Q: How does a binder grip a mostly helical surface where exposed hydrophobic side chains lie among charges of both signs? The target is a HEPN domain-containing protein from Desulfobulbales, possibly just one domain of it, and the binder is a 94-residue minibinder.

Target sequence: MNIVQIDNWQEYLRDGEQFLGTADRALIKRSEIFTPVILYNIACMGIEKLIMAFLMKHGDLAENHTMEDLAYALKKHINLSESFAEKLQFLDKFQEICDLDSYVTHPLTRDDAIKILAIGREVRNLLLPLLT

Starting binder: MRRRRRSRRSRAEREALRRELREALESFGDEVVPDDPEERRRFLSGVAGDDDAMEELLQILRGMKRSYERMGNDRSAERAEKIIELVEELIFAD

Co-folded model of the target and the binder:
Amino acid sequence: MNIVQIDNWQEYLRDGEQFLGTADRALIKRSEIFTPVILYNIACMGIEKLIMAFLMKHGDLAENHTMEDLAYALKKHINLSESFAEKLQFLDKFQEICDLDSYVTHPLTRDDAIKILAIGREVRNLLLPLLT
Amino acid sequence: MRRRRRSRRSRAEREALRRELREALESFGDEVVPDDPEERRRFLSGVAGDDDAMEELLQILRGMKRSYERMGNDRSAERAEKIIELVEELIFAD
């Protein structure tokens, strides 16, 4: 009895899958409504929820939810390749743009959204087998 | 057991609900609703006019509400709940 699961990790998993599913569908079908910035935010929430579900299942948390901090917490439990960790850090780059209220200088493109959602799929593919 | 019911809401009542939804979303914050005024207008108009987009938004908001409740952020949880109720009124009342 060395791991006490934190309650509601299944709910985080469900929410994370829902967020990523919505972002994927919206990129394909509703990009006029769900613009790249919106898709970025939804995808990042989904990625965060999946990582948190995994951590909570293993009795852990991340206090700060930057992708760097989430990756650090995740490394305590699984072997992350350096390239995978770099993909998560790439997501933090876009967060800095959004946090500076600089939407008039460097708007996210559709190509950016495609990359972001590909990272989301990689996170899902990594973690979902470990959560089921 | 889907209840078939004729809409009791007039076109004017549905438009009032859509305006109220827009206002609630504008006050909600930046996690889902864009900060850029033009993107925000397109998002709010697009979601309010597309039942499938409203359904997707509903699921996102429910997840966000659970997160706010878990963090003890009652104000944001209440804002999310208000928007959830408005979306449900628009989707399921007719």
């Amino acid at each position: 009895m060395n791991i006490v699961q934190i309650d509601n990790w299944q709910e985080y998993l469900r929410d994370g899958e829902q967020f990523l599913g919505t972002a994927d569908r919206a990129l394909i079908k509703r990009s006029e409504i769900f613009t790249p910035v919106i898709l970025y935010n939804i995808a990042c929430m989904g990625i965060e929820k999946l990582i948190m579900a995994f951590l909570m299942k293993h009795g852990d948390l991340a206090e700060n939810h930057t992708m760097e901090d989430l990756a650090y917490a995740l490394k305590k439990h699984i072997n992350l390749s350096e390239s995978f960790a770099e993909k998560l850090q790439f997501l933090d780059k876009f967060q800095e743009i959004c946090d500076l209220d600089s939407y008039v200088t460097h708007p996210l493109t559709r190509d950016d959204a495609i990359k972001i959602l590909a990272i989301g799929r990689e996170v899902r593919n990594l973690l979902l087998p470990l959560l089921t | 057991m889907r209840r078939r019911r004729r809409s009791r809401r007039s076109r004017a009542e549905r438009e009032a609900l859509r305006r109220e939804l827009r206002e609630a979303l504008e006050s909600f914050g930046d996690e889902v609703v864009p900060d850029d005024p033009e993107e925000r207008r397109r998002f709010l108009s697009g979601v309010a006019g597309d039942d499938d987009a409203m359904e997707e938004l509903l699921q996102i908001l429910r997840g966000m509400k659970r997160s706010y409740e878990r963090m003890g952020n009652d104000r944001s949880a209440e804002r999310a709940e208000k928007i959830i109720e408005l979306v449900e009124e628009l989707i399921f009342a007719d």

A: It must cover the nonpolar patch, including the target's Phe19, Phe34, Ile38 and Ile42, while accommodating Arg25, Arg30, Lys49, Glu11 and Asp15 around it. All structures and outcomes here come from prediction, with no binding measured.

Q: Each variant is made from the running best and compared with it, beginning with the starting binder. What does L57W do?

A: It is predicted to be strongly deleterious. The binder's Leu57, in helix 4, has no consistent target contact, and with Trp the complex cannot be modelled reliably. Contacts don't explain this, though the large ring may not fit.

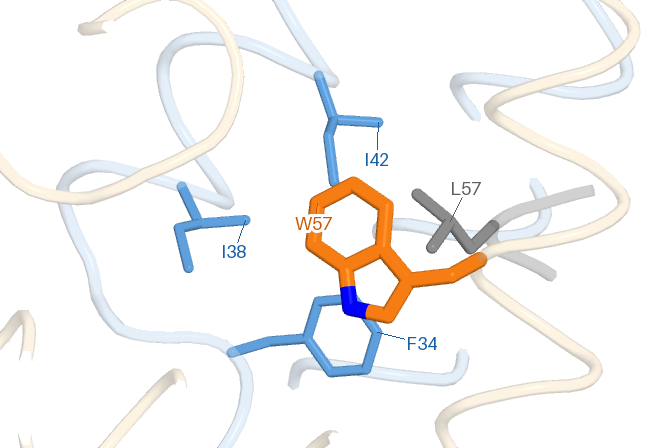
L57W near the target's Phe34, Ile38 and Ile42, with the old side chain gray, the new one orange and target residues blue. Throughout, dashed lines are the polar contacts of just the one model drawn; the text counts only contacts that most of the models share.

Q: And D50Y, in the loop before helix 4?

A: A large predicted loss. The binder's Asp50 forms a salt bridge with the target's Arg30, which neutral Tyr cannot replace. The binding mode becomes uncertain, suggesting that the charge pair matters.

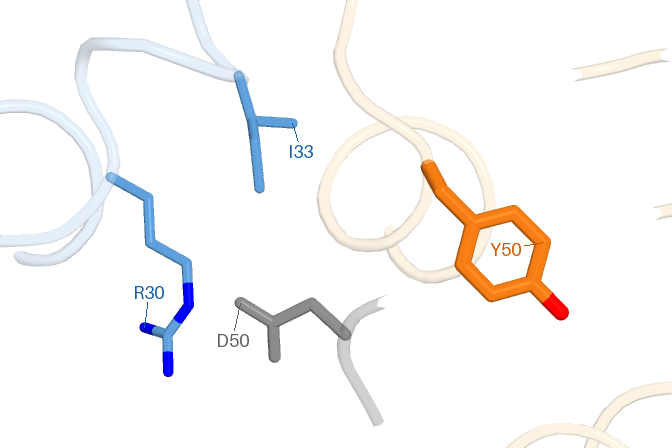
D50Y overlaid on the earlier pose, with the target's Arg30 and Ile33.

Q: What about E31A, D36S and F43M together?

A: They badly underperform in silico. The binder's loop residues Glu31 and Asp36 only graze the target, whereas its Phe43, in helix 3, rests against the target's Ile33, Phe34 and Ile38. No dependable pose remains. Losing the aromatic ring is a plausible cause, but it is not isolated.

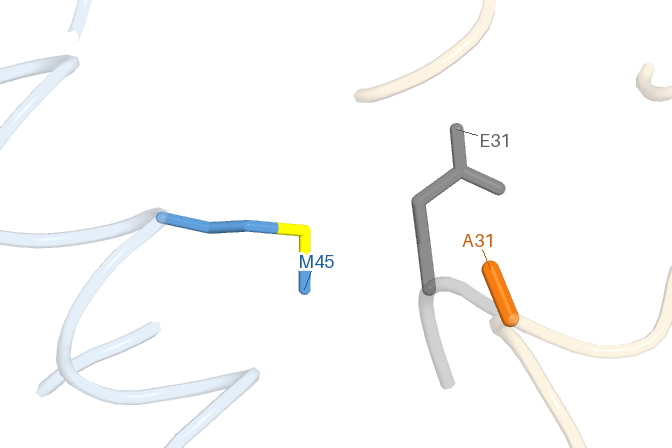
E31A overlaid on the earlier pose, with the target's Met45.

Q: How does A53D fare?

A: It is predicted to be highly damaging. The binder's Ala53, in helix 4, sits against the target's Phe34, and with Asp the placement is unresolved. A larger, polar group probably suits that nonpolar spot poorly.

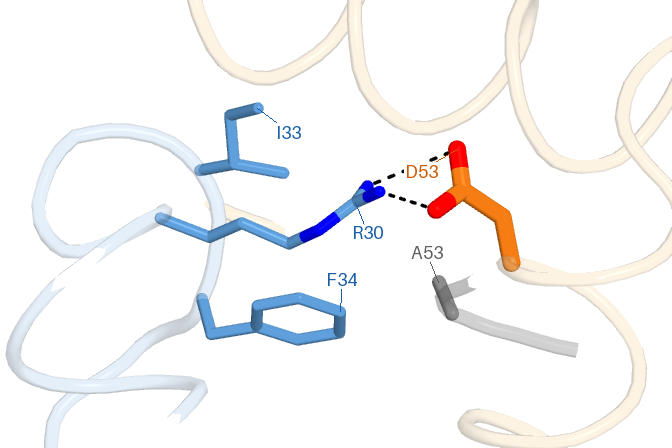
A53D beside the target's Arg30, Ile33 and Phe34.

Q: What if D50W, D52Q and I60Y are combined?

A: That variant is expected to be a much weaker binder. The binder's Asp50 and Asp52 both give up the charge that pairs with the target's Arg30. Its Ile60, nestled against the target's Phe19, Thr22 and Ile42, becomes bulkier. The model finds no convincing arrangement, and any of these changes could be responsible.

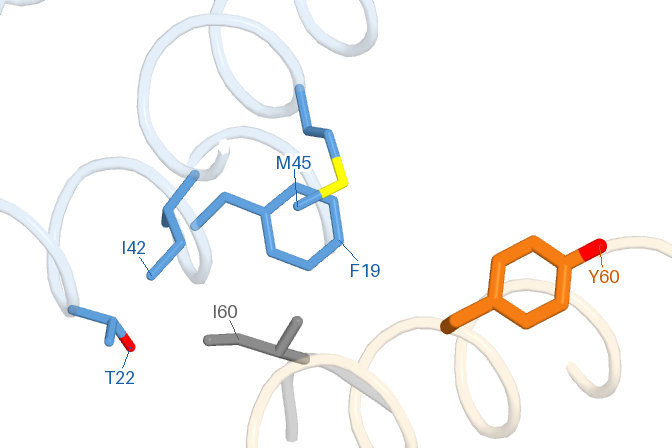
I60Y overlaid on the earlier pose, with the target's Phe19, Thr22, Ile42 and Met45.

Q: And D52S alone?

A: It is predicted to be deleterious, though less severely. Ser cannot keep this helix 4 position's salt bridge to the target's Arg30, and the pose is doubtful. The binder's Asp50 apparently cannot compensate.

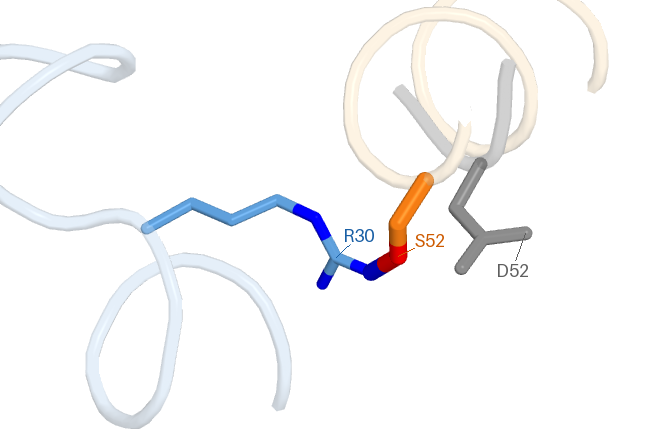
D52S next to the target's Arg30.

Q: What happens with A53N?

A: The predicted loss is large. Ala's contact with the target's Phe34 gives way to an unreliable model. Asn is about Asp's size but uncharged, so bulk or polarity seems enough to cause trouble.

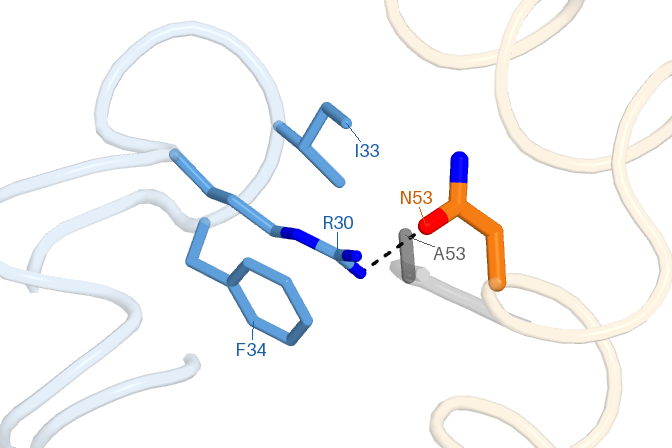
A53N beside the target's Arg30, Ile33 and Phe34.

Q: How about D50I, E56K and I60Q?

A: Together they are predicted to be very damaging. The binder's Glu56 hydrogen-bonds to the target's Gln18 and Thr22 and pairs with Arg25, which Lys would probably repel. The variant also removes Asp50's charge and puts a polar group in Ile60's hydrophobic seat. No credible complex emerges, and the effects cannot be separated.

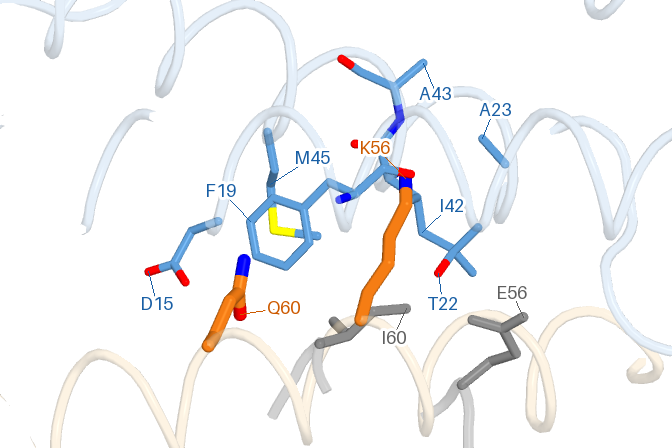
I60Q and E56K overlaid on the earlier pose, with target residues including Phe19, Thr22 and Ile42.

Q: What does D36S do by itself?

A: It is predicted to be neutral, and is not carried forward. The binder's Asp36 only brushes the target's Tyr103, and Ser has no lasting partner. The binder's Glu56 and Gln59 also let go of the target's Gln18, at no evident cost. D36S alone therefore seems unlikely to explain the loss seen with E31A and F43M.

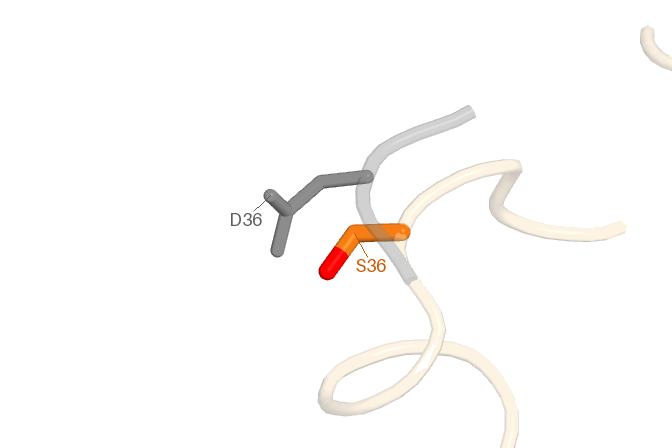
D36S with the old binder overlaid on the new pose, and no target residue near enough to draw.

Q: And A53P?

A: It underperforms sharply in silico. The Ala that meets the target's Phe34 is gone, and the binder has no trustworthy placement. Pro may distort the helix; with Asp and Asn, the result suggests a spot fitted closely to Ala.

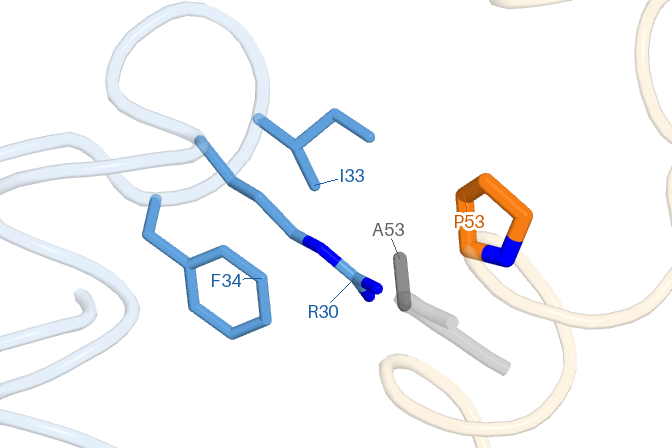
A53P beside the target's Arg30, Ile33 and Phe34.

Q: What comes of I60V?

A: A predicted gain, making this the running best. Val keeps the target's Thr22 and Ile42 but leaves Phe19, which the binder's Met64 now contacts. The binder's Arg66 gains a hydrogen bond to the target's Gln18 as Glu56 and Gln59 release it. A smaller hydrophobic side chain may let helix 4 settle better.

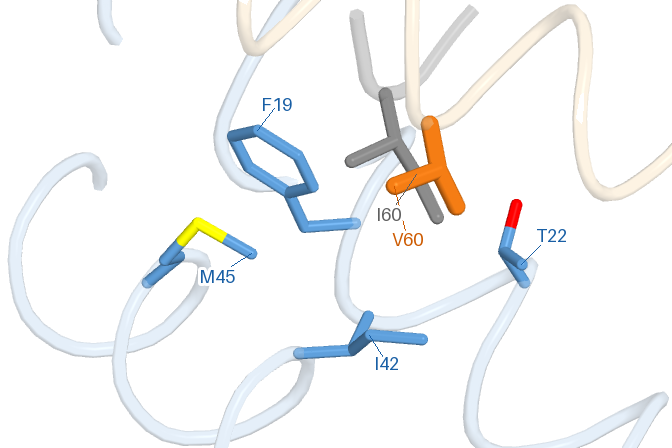
I60V among the target's Phe19, Thr22, Ile42 and Met45.

Q: With Val60 in place, what about R66Q?

A: It is predicted to be severely deleterious. The binder's Arg66, in helix 4, forms a salt bridge with the target's Asp15 besides bonding to Gln18. Gln is shorter and neutral, and the pose becomes uncertain, pointing to a need for charge or reach.

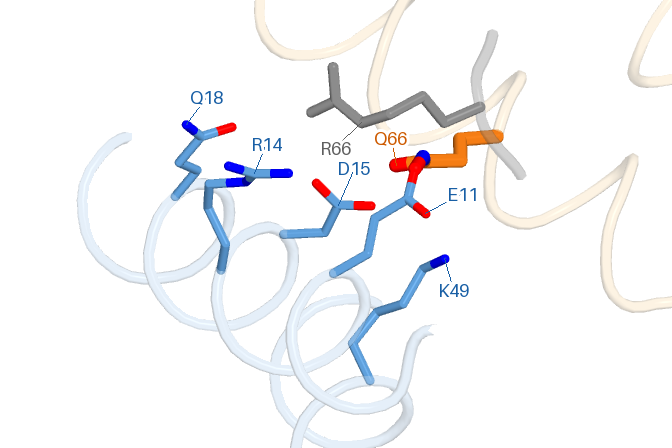
R66Q with the target's Glu11, Arg14, Asp15, Gln18 and Lys49.

Q: How does E39T, in helix 3, turn out?

A: It is predicted to be advantageous and is carried forward. The binder's Glu39 hydrogen-bonds to the target's Thr35, while Thr39 has no persistent contact. However, the binder's Val32 now meets the target's Ile42 and makes a backbone hydrogen bond with Asn41, and its Pro34 shifts from the target's Ile38 to Val37. The benefit may come indirectly, from this loop reseating.

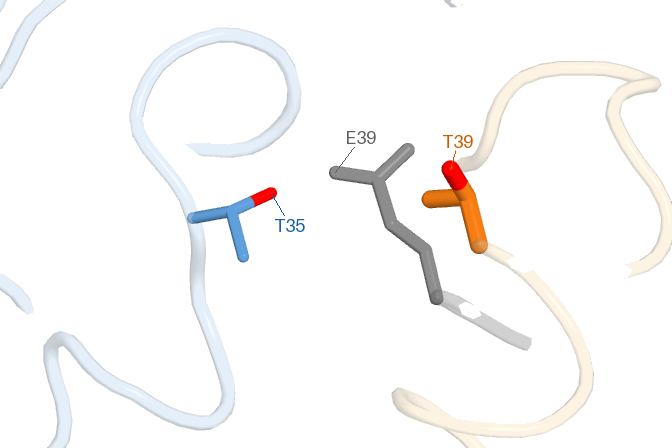
E39T near the target's Thr35.

Q: What about D35K, E56L and Q59E together?

A: The variant outperforms in silico and becomes the running best. The binder's Leu56 gives up Glu's polar bonds and lies against the target's Thr22, Arg25, Ala26, Arg30 and Phe34. Where Gln59 hydrogen-bonded to Arg25, Glu59 takes over the salt bridge, also bonding to Thr22 and, through a backbone hydrogen bond, to Gln18. The binder's Val60 leaves Thr22, and loop position 35 stays unengaged. Wider nonpolar coverage with the charge pair retained could explain the gain, but no single change can be credited.

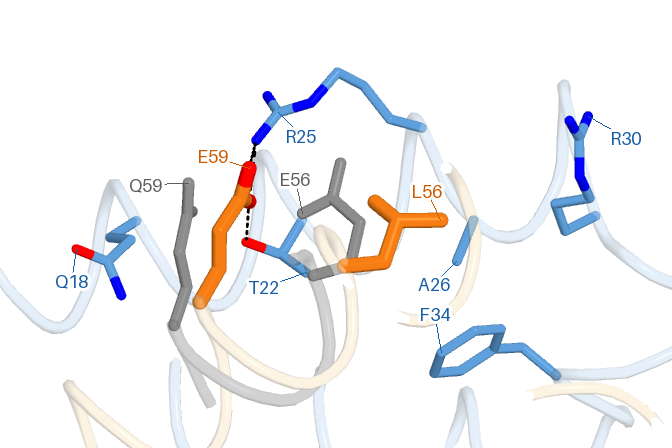
E56L and Q59E with the target's Gln18, Thr22, Arg25, Ala26, Arg30 and Phe34.

Q: And R66Y?

A: It is expected to be a weaker binder. Tyr only skims the target's Asp15, losing both the salt bridge and the bond to Gln18. As with Gln, positive charge seems to be missed, even though the binder's Arg66 lies near the target's like-charged Arg14.

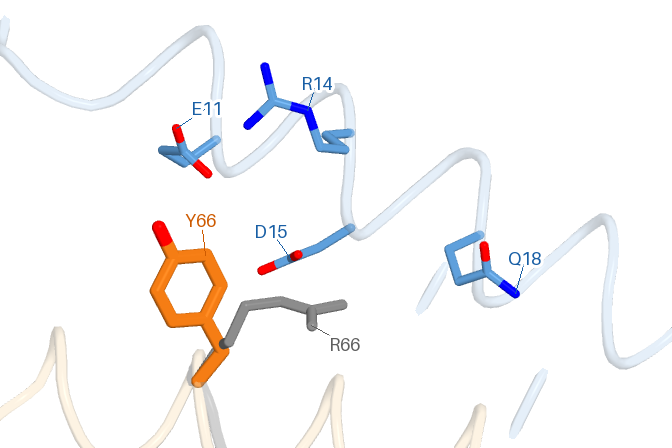
R66Y with the target's Glu11, Arg14, Asp15 and Gln18.

Q: What do R11P, S67D and I91L do?

A: They are predicted to be beneficial and are kept. The binder's Asp67 turns Ser's hydrogen bond with the target's Lys49 into a salt bridge, despite lying near the target's Asp15. Binder positions 11 and 91, in helices 2 and 5, have no regular target contact before or after. Elsewhere, the binder's Lys35 bonds to the backbone of the target's Cys98, its Thr39 touches Thr35, and its Arg66 and Arg70 no longer crowd Arg14. The salt bridge is a likely contributor, though not isolated.

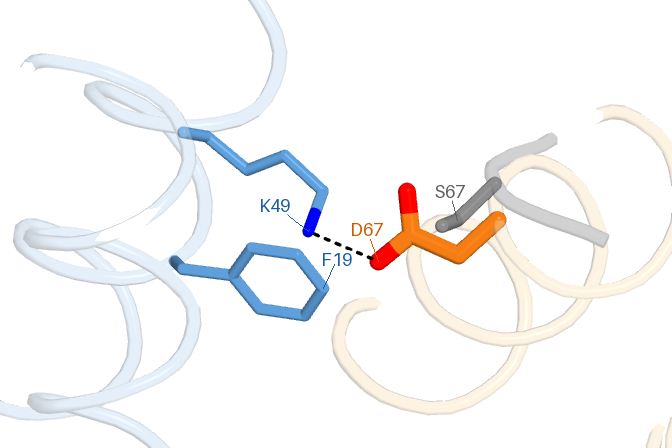
S67D with the target's Phe19 and Lys49.

Q: Which design is best overall?

A: That last variant, carrying R11P, D35K, E39T, E56L, Q59E, I60V, S67D and I91L. Its interface is modelled confidently, and it is expected to be a much stronger binder than the start.

Final binder: MRRRRRSRRSPAEREALRRELREALESFGDEVVPKDPETRRRFLSGVAGDDDAMELLLEVLRGMKRDYERMGNDRSAERAEKIIELVEELLFAD

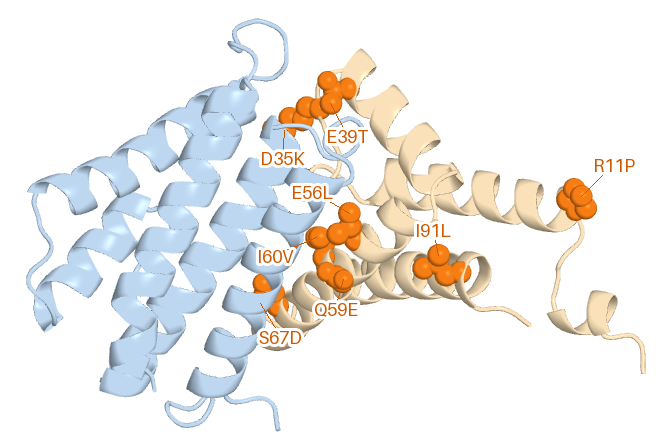
The final complex, with the target pale blue, the binder pale orange and side chains differing from the start as orange spheres.

Q: So what does this target want from a binder?

A: The predictions favor a closely fitted hydrophobic core, supplied mostly by helix 4. The binder's Ala53 and Val60 stay small against the target's Ile33 and Ile42, while Leu56 covers Ala26 and Phe34. Phe43 meets the target's Ile33, Phe34 and Ile38, and Met64 meets Phe19 and Met45.

Around that core, they favor complementary charges: acids at binder positions 50 and 52 for the target's Arg30, at 59 for Arg25 and at 67 for Lys49, with Arg66 and Arg70 facing the acidic patch of Asp15 and Glu11. Support for positions 43, 56, 59 and 67 comes from combined changes, and for 64 and 70 from contacts alone.

The predictions argue against neutralizing Asp50, Asp52 or Arg66, placing polar residues or Pro at 53, and putting Trp at 57.